A phenylalanine on a β-strand, with acidic side chains nearby, marks the site addressed on this target, a YokE-like PH domain-containing protein from Actinomycetes. The binder is a helical miniprotein of 87 residues.

Target sequence: MGVPGIPPYEVFATDTTLLCFDGRVLEVFGFNDTHRYHVRQEPRLEFDSGRRPRMSIVTGRDYRHTFSYDPHRLDGLRALADLLARSRPEPPSL

Starting binder sequence: SERLRREREAFLAEFERRAREAGLSEEEVRYLMSRFREFGSQPMNYQRREIAASGNPEEVYRQMEGRMGRLMDYMIDRYKRWKAANQ

In silico complex, binder last:
């Protein structure tokens, strides 16, 4: 075995916050902590571009983990949001 | 600055050491080193800006050492978890 196959999608939200998604698990490597979300939790990204740009990982009805992002990195973060949406384990119910 | 260049070289050497200690093959270490060179530039950019603005640059160097150590451990652990999941 040489190098690994397809590497995870990786994007920085800030210089010190890294998001990594390997197709099954989204990880947020923050300044002091790491959070993990399996695709079965259906994590979604939400962006607030107000005076202090913030983004959130959202699962279910009530869970929200919020942290800062740099506006110039938004395109990469939106690409991750799209990838998460396409990676859901089941299609939406009717 | 020359000190930041020496610090970058030290981080690369330390990452290599940790990857080898984790039991990874020579090829796996080379792969992770290439990724660390690419990803490590982001925290180094932050450090450069903080040093320029700081009245206490020695504190900034110490803080960055801790942050880079966490990144190193994370990258190695993530690779090992990915490897275990794909065997």
């Amino acid at each position: 075995m040489g190098v690994p196959g397809i590497p995870p999608y990786e994007v920085f939200a800030t210089d010190t916050t890294l998001l990594c998604f390997d197709g099954r698990v989204l990880e947020v490597f923050g300044f002091n902590d790491t959070h993990r979300y399996h695709v079965r939790q259906e994590p979604r990204l939400e962006f607030d571009s107000g005076r202090r740009p913030r983004m959130s990982i959202v699962t279910g009805r009530d869970y929200r983990h919020t942290f800062s992002y740099d506006p110039h990195r938004l395109d990469g973060l939106r690409a991750l949001a799209d990838l998460l949406a396409r990676s859901r384990p089941e299609p939406p119910s009717l | 600055s020359e000190r930041l260049r020496r610090e970058r070289e030290a981080f690369l050497a330390e990452f290599e050491r940790r990857a080898r200690e984790a039991g990874l093959s020579e090829e796996e270490v080379r792969y992770l080193m290439s990724r660390f060179r690419e990803f490590g530039s982001q925290p180094m950019n932050y450090q450069r800006r903080e040093i320029a603005a700081s009245g206490n640059p020695e504190e900034v160097y110490r803080q960055m050492e801790g942050r880079m150590g966490r990144l190193m451990d994370y990258m190695i652990d993530r690779y090992k978890r990915w490897k275990a999941a794909n065997q």

All structures here are predicted, and the effect of each swap is inferred from computation rather than measured.

## Trial 1: positions 27 and 74

The starting sequence, which is the first working design, receives p.Glu27Thr + p.Tyr74Lys. Binder Glu27 in helix 2 touches target Gly2, while Tyr74 in helix 3 lies against target Phe29 and hydrogen-bonds to the target's own Glu27. Predicted binding is much weaker, and no reliable complex emerges. Losing the aromatic ring is a plausible cause, although the two swaps are not separated.

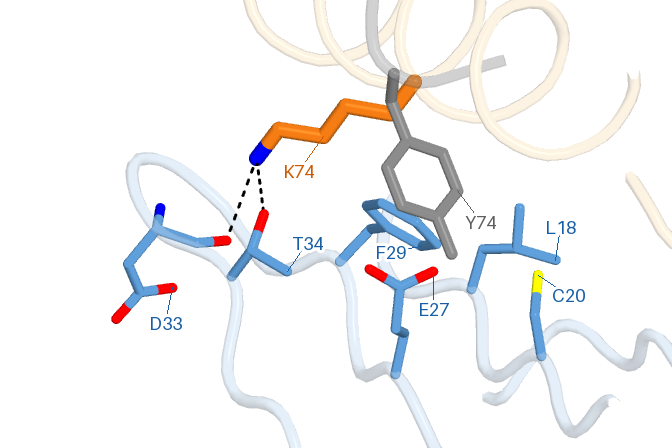
The p.Tyr74Lys swap, with the old side chain gray, the new one orange, and target residues including Glu27 and Phe29 blue. Only one of the repeated predictions is pictured each time, with dashes for its possible hydrogen bonds; a bond that most other predictions lack is treated as absent in the text.

## Trial 2: position 70

In helix 3, p.Arg70Leu replaces an arginine that rests on target Phe29 and Asn32 and hydrogen-bonds to the backbone of Gly30 and Phe31. The variant ranks worse. Its placement is uncertain, but a leucine side chain cannot donate hydrogen bonds to that loop, which may explain the drop.

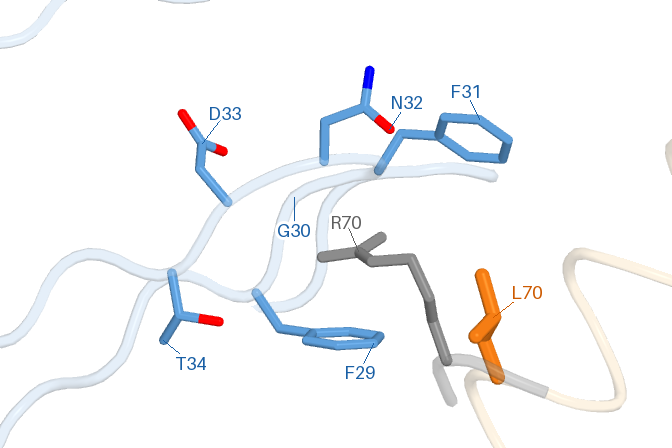
The p.Arg70Leu swap beside target residues Phe29 to Thr34.

## Trial 3: position 78

Binder Arg78, also in helix 3, forms a salt bridge with target Glu10 and touches Cys20. With p.Arg78Leu, computed binding goes down sharply, and the binder has no dependable position on the target. An uncharged side chain probably suits this acidic patch poorly.

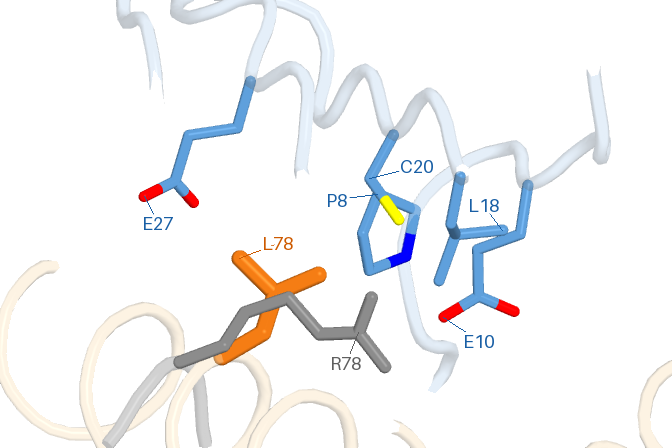
The p.Arg78Leu swap near target Glu10, Cys20 and Glu27.

## Trial 4: position 74

The swap p.Tyr74Phe keeps the ring over target Phe29 and removes the hydroxyl that bonds to target Glu27. It is predicted to improve binding and enters the working design. Phe74 contacts target Cys20 and Thr34 as well as Glu27 and Phe29. Binder Arg78 gains a salt bridge to target Glu27, while binder Tyr31 leaves target Val3. Ring packing appears to matter more here than the hydrogen bond.

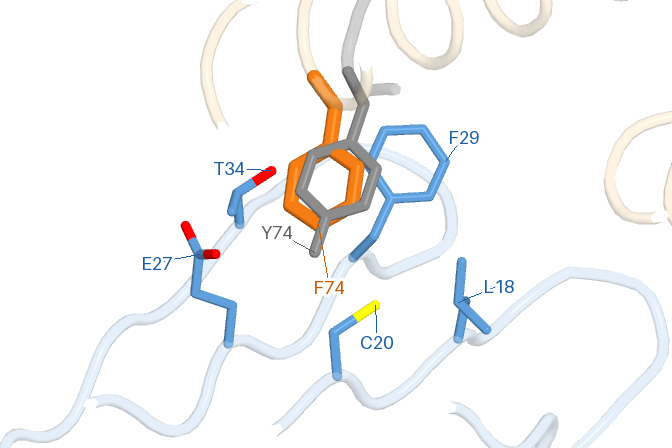
The p.Tyr74Phe swap among target Cys20, Glu27, Phe29 and Thr34.

## Trial 5: positions 35 and 85

In p.Arg35Asn + p.Ala85Glu, the helix 2 arginine being replaced pairs with target Glu10, and the helix 3 alanine only grazes target Arg24. The variant ranks far worse and yields no trustworthy arrangement. Both swaps make the binder more negative against an acidic surface, so either could contribute.

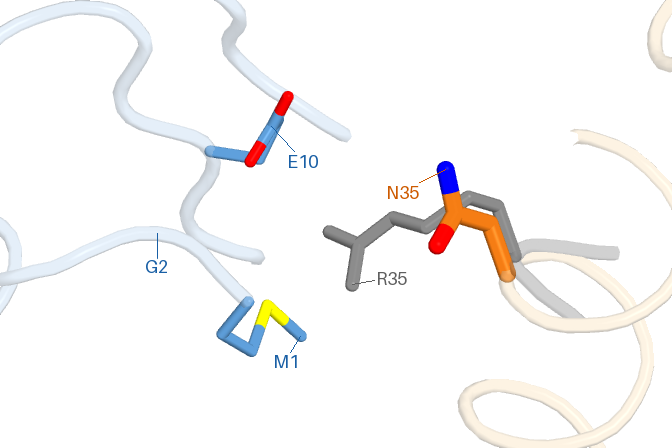
The p.Arg35Asn swap, overlaid on the earlier design's pose, with target Met1, Gly2 and Glu10.

## Trial 6: position 43

Binder Pro43 in helix 2 sits at the edge of contact with target Phe12 and Asp15. After p.Pro43Lys, predicted binding is essentially unchanged, and proline stays. The lysine merely brushes target Asp15, Thr16 and Phe29 without forming a salt bridge, which may be why the charge adds nothing. Elsewhere, binder Trp82 meets target Pro4.

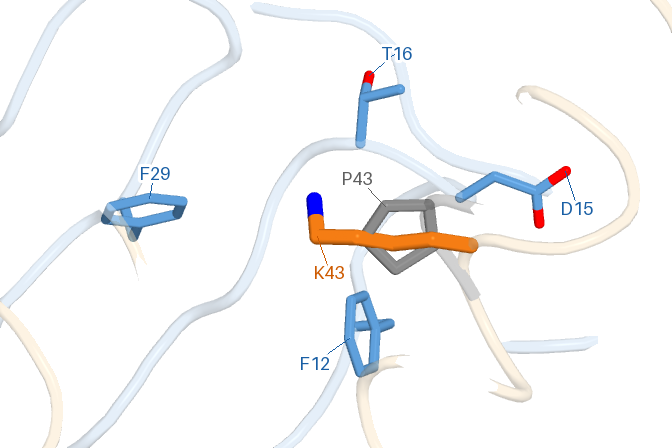
The p.Pro43Lys swap with target Phe12, Asp15, Thr16 and Phe29.

## Trial 7: position 38

The swap p.Glu38Phe removes a helix 2 glutamate that touches target Met1 and hydrogen-bonds to its backbone. The variant ranks about the same and is not kept. Phe38 hardly reaches Met1, suggesting that this contact with the target's terminus contributes little.

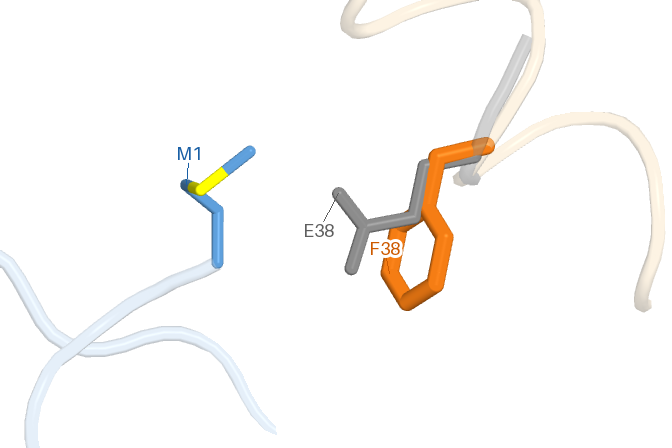
The p.Glu38Phe swap next to target Met1.

## Trial 8: position 47

Binder Gln47 in helix 2 has no consistent partner on the target. With p.Gln47Phe, predicted binding is stronger, and the swap is carried forward. The new ring meets target Phe31, probably extending the nonpolar interface onto that loop. Binder Arg67 gains a hydrogen bond to the backbone of target Thr16, and Arg70 gains one to target Thr34, which Phe74 no longer touches.

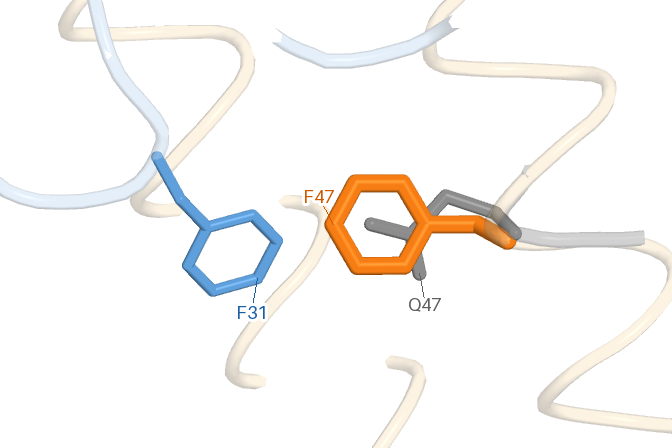
The p.Gln47Phe swap next to target Phe31.

## Trial 9: positions 46 and 78

The pair p.Tyr46Pro + p.Arg78Lys alters a helix 2 tyrosine lying on target Thr16 and Phe31, and the arginine that bridges to target Glu10 beside Pro8 and Cys20. Computed binding goes down steeply. Pro46 touches target Asp15 and Thr16 but not Phe31, and Lys78 trades Glu10 for salt bridges with target Asp22 and Glu27. Binder Arg70 also loses its bonds to target Asp33 and Thr34. A proline-distorted helix, the missing ring or the redirected charge could each be responsible.

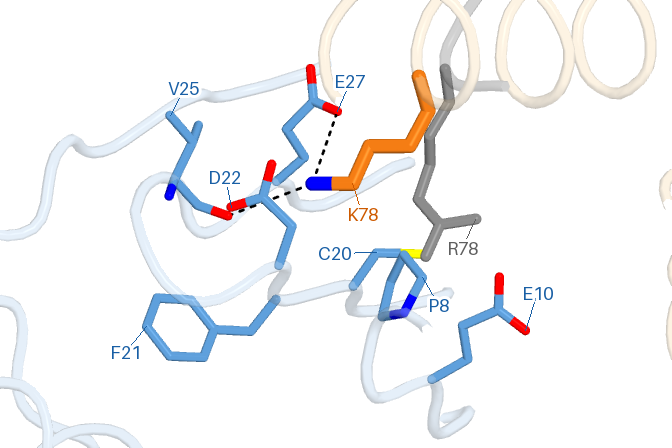
The p.Arg78Lys swap among target Glu10, Cys20, Asp22 and Glu27.

## Trial 10: position 71

Binder Leu71 in helix 3 sits against target Phe29. Enlarging it through p.Leu71Trp is predicted to impair binding. The tryptophan reaches target Phe12 and Leu18 as well as Phe29, while binder Arg78 loses target Pro8. The contacts do not readily explain the result, though the bulky ring may crowd the interface.

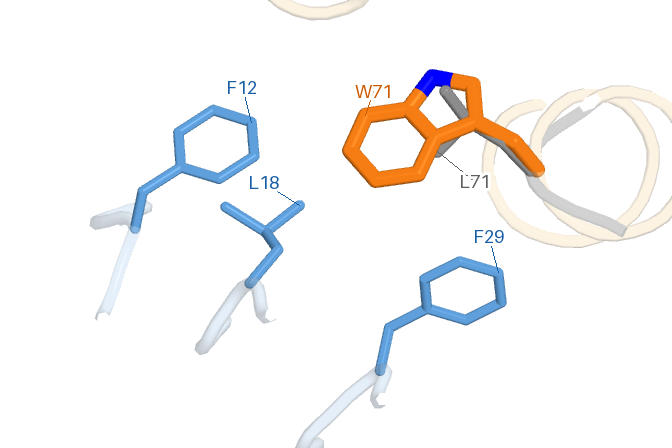
The p.Leu71Trp swap facing target Phe12, Leu18 and Phe29.

## Trial 11: position 70

In the working design, Arg70 hydrogen-bonds to target Thr34 and to the backbone of Gly30, Phe31 and Asp33. The swap p.Arg70Asn ranks worse. Asparagine retains only the contact with target Phe29, so although polar, it seems too short to engage the loop.

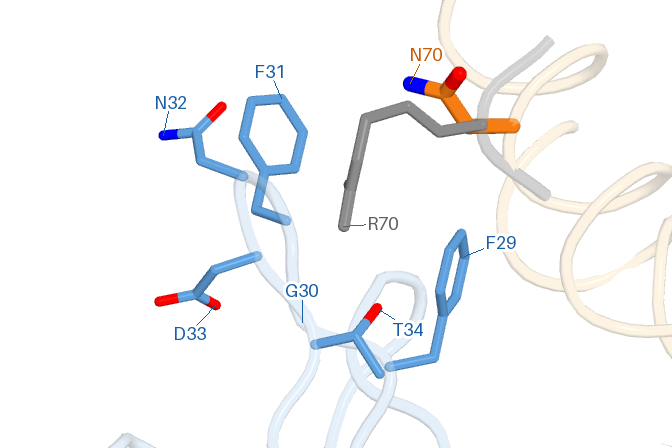
The p.Arg70Asn swap along target residues Phe29 to Thr34.

## Trial 12: position 46

On its own, p.Tyr46Gln replaces the ring that covers target Thr16 and Phe31. Predicted binding is far weaker. Gln46 keeps only Thr16, and a new contact between binder Phe39 and target Leu18 does not compensate. A flexible amide is probably a poor substitute for the broad aromatic surface.

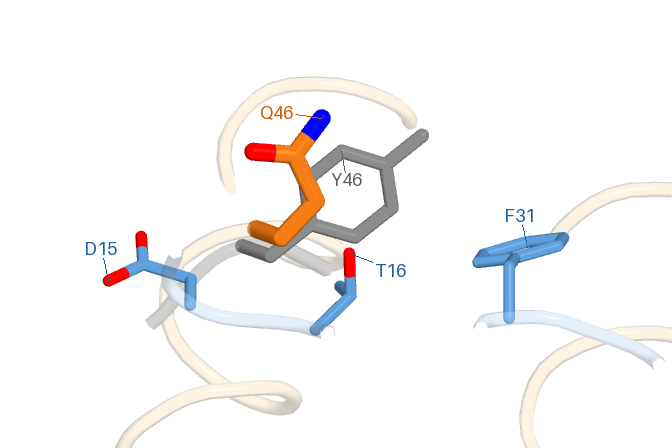
The p.Tyr46Gln swap with target Asp15, Thr16 and Phe31.

## Trial 13: positions 35 and 71

The swaps p.Arg35Ile + p.Leu71Val change the binder's partners for target Glu10 and Phe29, respectively. The variant ranks far worse, with no reliably placed complex. Isoleucine cannot form the salt bridge and valine has less reach than leucine, but their separate effects are unknown.

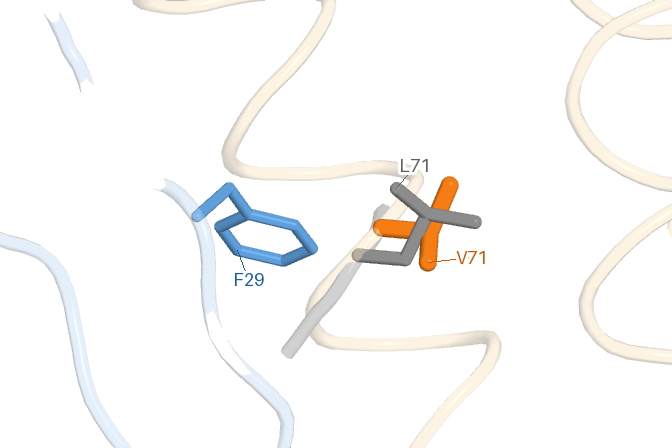
The p.Leu71Val swap beside target Phe29.

## Trial 14: positions 43 and 67

In p.Pro43Ile + p.Arg67Met, the outgoing proline skims target Phe12 and Asp15, and the helix 3 arginine contacts target Phe29 and Phe31 while bonding to the Thr16 backbone. Computed binding goes up sharply, and both swaps join the working design. Met67 nestles against Thr16, Phe29 and Phe31, whereas Ile43 makes only glancing contacts. Binder Phe39 gains target Leu18 and Phe74 regains Thr34, while binder Gln42 and Arg78 lose Asp15 and Pro8, respectively. Methionine may suit the aromatic patch better than a charge does, and removing proline may steady helix 2, but neither swap is tested alone.

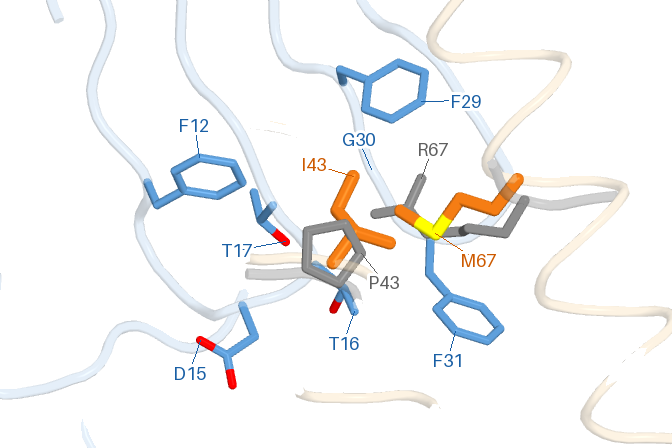
The p.Pro43Ile + p.Arg67Met swaps around target Phe12, Thr16, Phe29 and Phe31.

## Trial 15: positions 43 and 46

The pair p.Ile43Asn + p.Tyr46Met replaces the loosely engaged isoleucine and the tyrosine that now spans target Asp15, Thr16 and Phe31. It is predicted to impair binding. Asn43 hydrogen-bonds to the Asp15 backbone and Met46 keeps the tyrosine's partners, so the contacts offer no clear explanation. Loss of the ring would be consistent with trial 12.

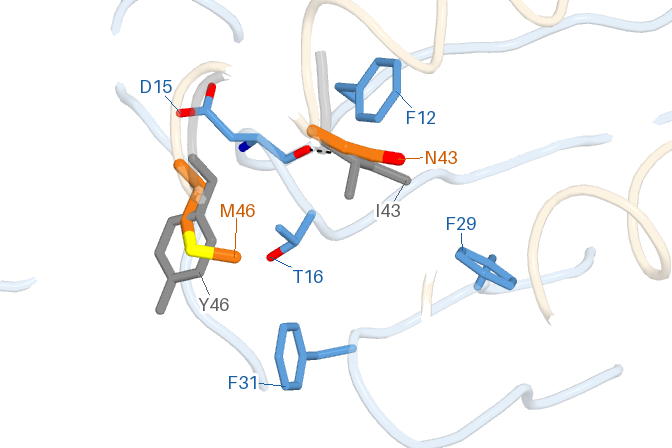
The p.Ile43Asn + p.Tyr46Met swaps near target Asp15, Thr16 and Phe31.

## Trial 16: position 74

Binder Phe74 lies across target Cys20, Glu27, Phe29 and Thr34, and p.Phe74Tyr returns its hydroxyl. Computed binding holds level, so phenylalanine remains. Tyr74 keeps these contacts and bonds to Glu27 again. The hydroxyl appears dispensable, and the advantage of phenylalanine in trial 4 seems to depend on the surrounding sequence.

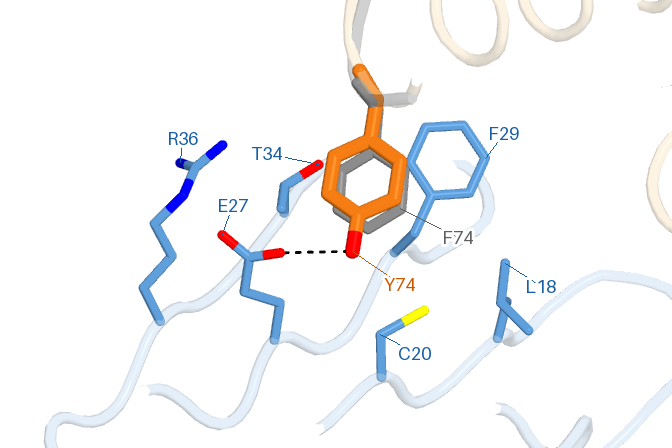
The p.Phe74Tyr swap among target Cys20, Glu27, Phe29 and Thr34.

## Trial 17: positions 39 and 46

Both swaps in p.Phe39Ile + p.Tyr46Phe fall in helix 2, where Phe39 touches target Glu10, Phe12 and Leu18, and Tyr46 touches target Asp15, Thr16 and Phe31. The variant ranks alongside the working design and is not adopted. Ile39 loses Glu10, Phe46 loses Phe31, and binder Gln42 loses its hydrogen bond to target Arg73, while binder Gln63 picks up Phe31. A nonpolar residue at 39 and a ring at 46 may suffice, unless opposing effects cancel.

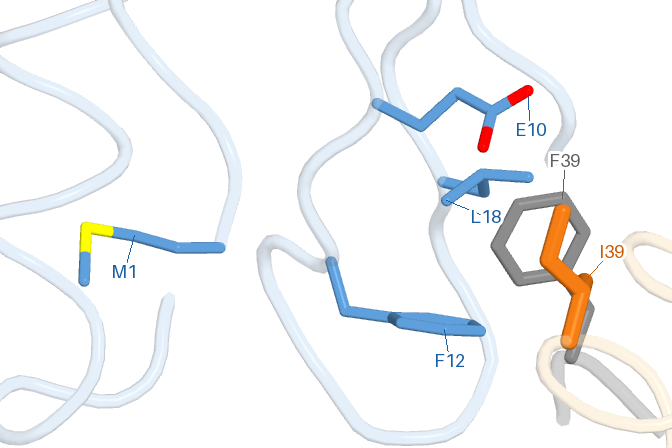
The p.Phe39Ile swap with target Glu10, Phe12 and Leu18.

## Trial 18: position 70

The swap p.Arg70Val puts a short, branched residue in place of the arginine that engages the target from Phe29 to Thr34. Predicted binding is much weaker. Val70 touches only Phe29. As with leucine and asparagine, the likely cost is the hydrogen bonding to the loop, and valine's low helix propensity may add to it.

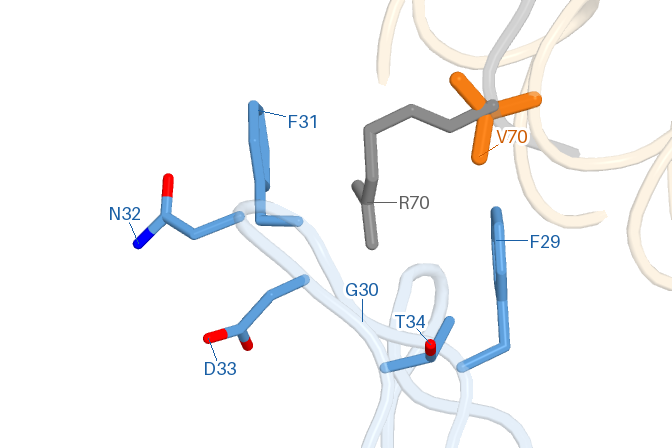
The p.Arg70Val swap beside target residues Phe29 to Thr34.

## Trial 19: position 43

Binder Ile43 is only marginally in contact with target Phe12, Asp15 and Phe29. With p.Ile43Met, the ranking is about the same, and isoleucine is retained. Met43 settles against target Phe12, Leu18 and Phe29, and binder Gln63 reaches target Phe31. Closer packing from this position apparently adds little.

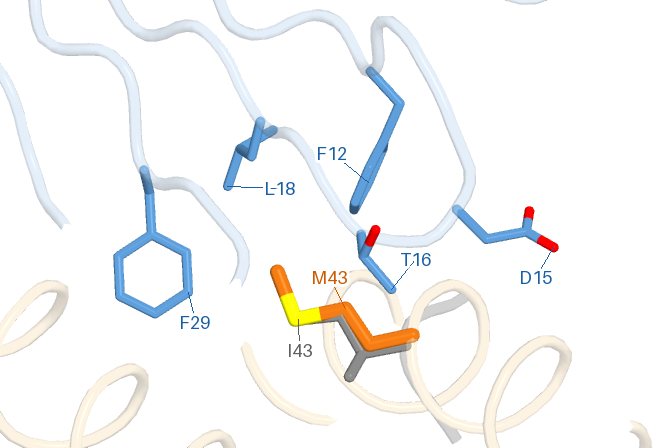
The p.Ile43Met swap facing target Phe12, Leu18 and Phe29.

## The resulting design

The best design overall is that of trial 14, which carries p.Pro43Ile + p.Gln47Phe + p.Arg67Met + p.Tyr74Phe and ranks far better than the start, with a confidently predicted interface.

Final binder sequence: SERLRREREAFLAEFERRAREAGLSEEEVRYLMSRFREFGSQIMNYFRREIAASGNPEEVYRQMEGMMGRLMDFMIDRYKRWKAANQ

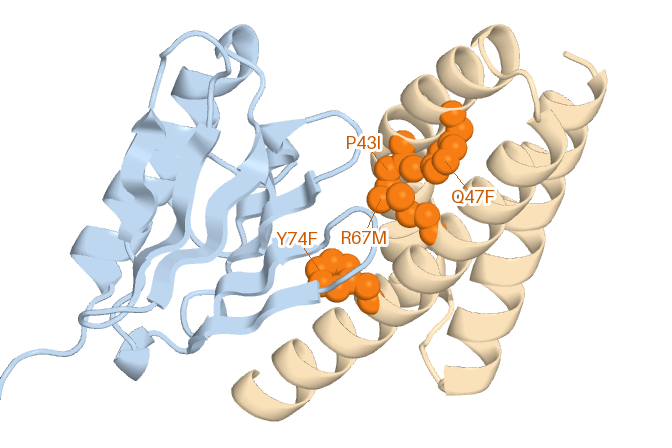
The whole final complex, with the target pale blue, the binder pale orange, and side chains that differ from the start as orange spheres.

The predictions favor a binder that covers target Phe29 and Phe31 and their neighbours with largely nonpolar side chains: aromatic rings at binder positions 46, 47 and 74, and leucine at 71. Methionine at 67 and isoleucine at 43 are favored as a pair. Around this core, they favor arginine at 70 to hydrogen-bond with the target loop, and arginine at 78 to pair with target Glu10. Binder Arg35 shares that partner, though its importance is inferred only from combined swaps. Binder Arg49 and Arg81 bridge to target Asp15 and Glu27 but are untested.

The changes to avoid, on these predictions, are shortening Arg70, removing the charge at 78, giving up the ring at 46 and placing tryptophan at 71. Lysine at 74 is also suspect, although it is tried only with another swap. Added contacts or hydrogen bonds do not by themselves make predicted binding stronger.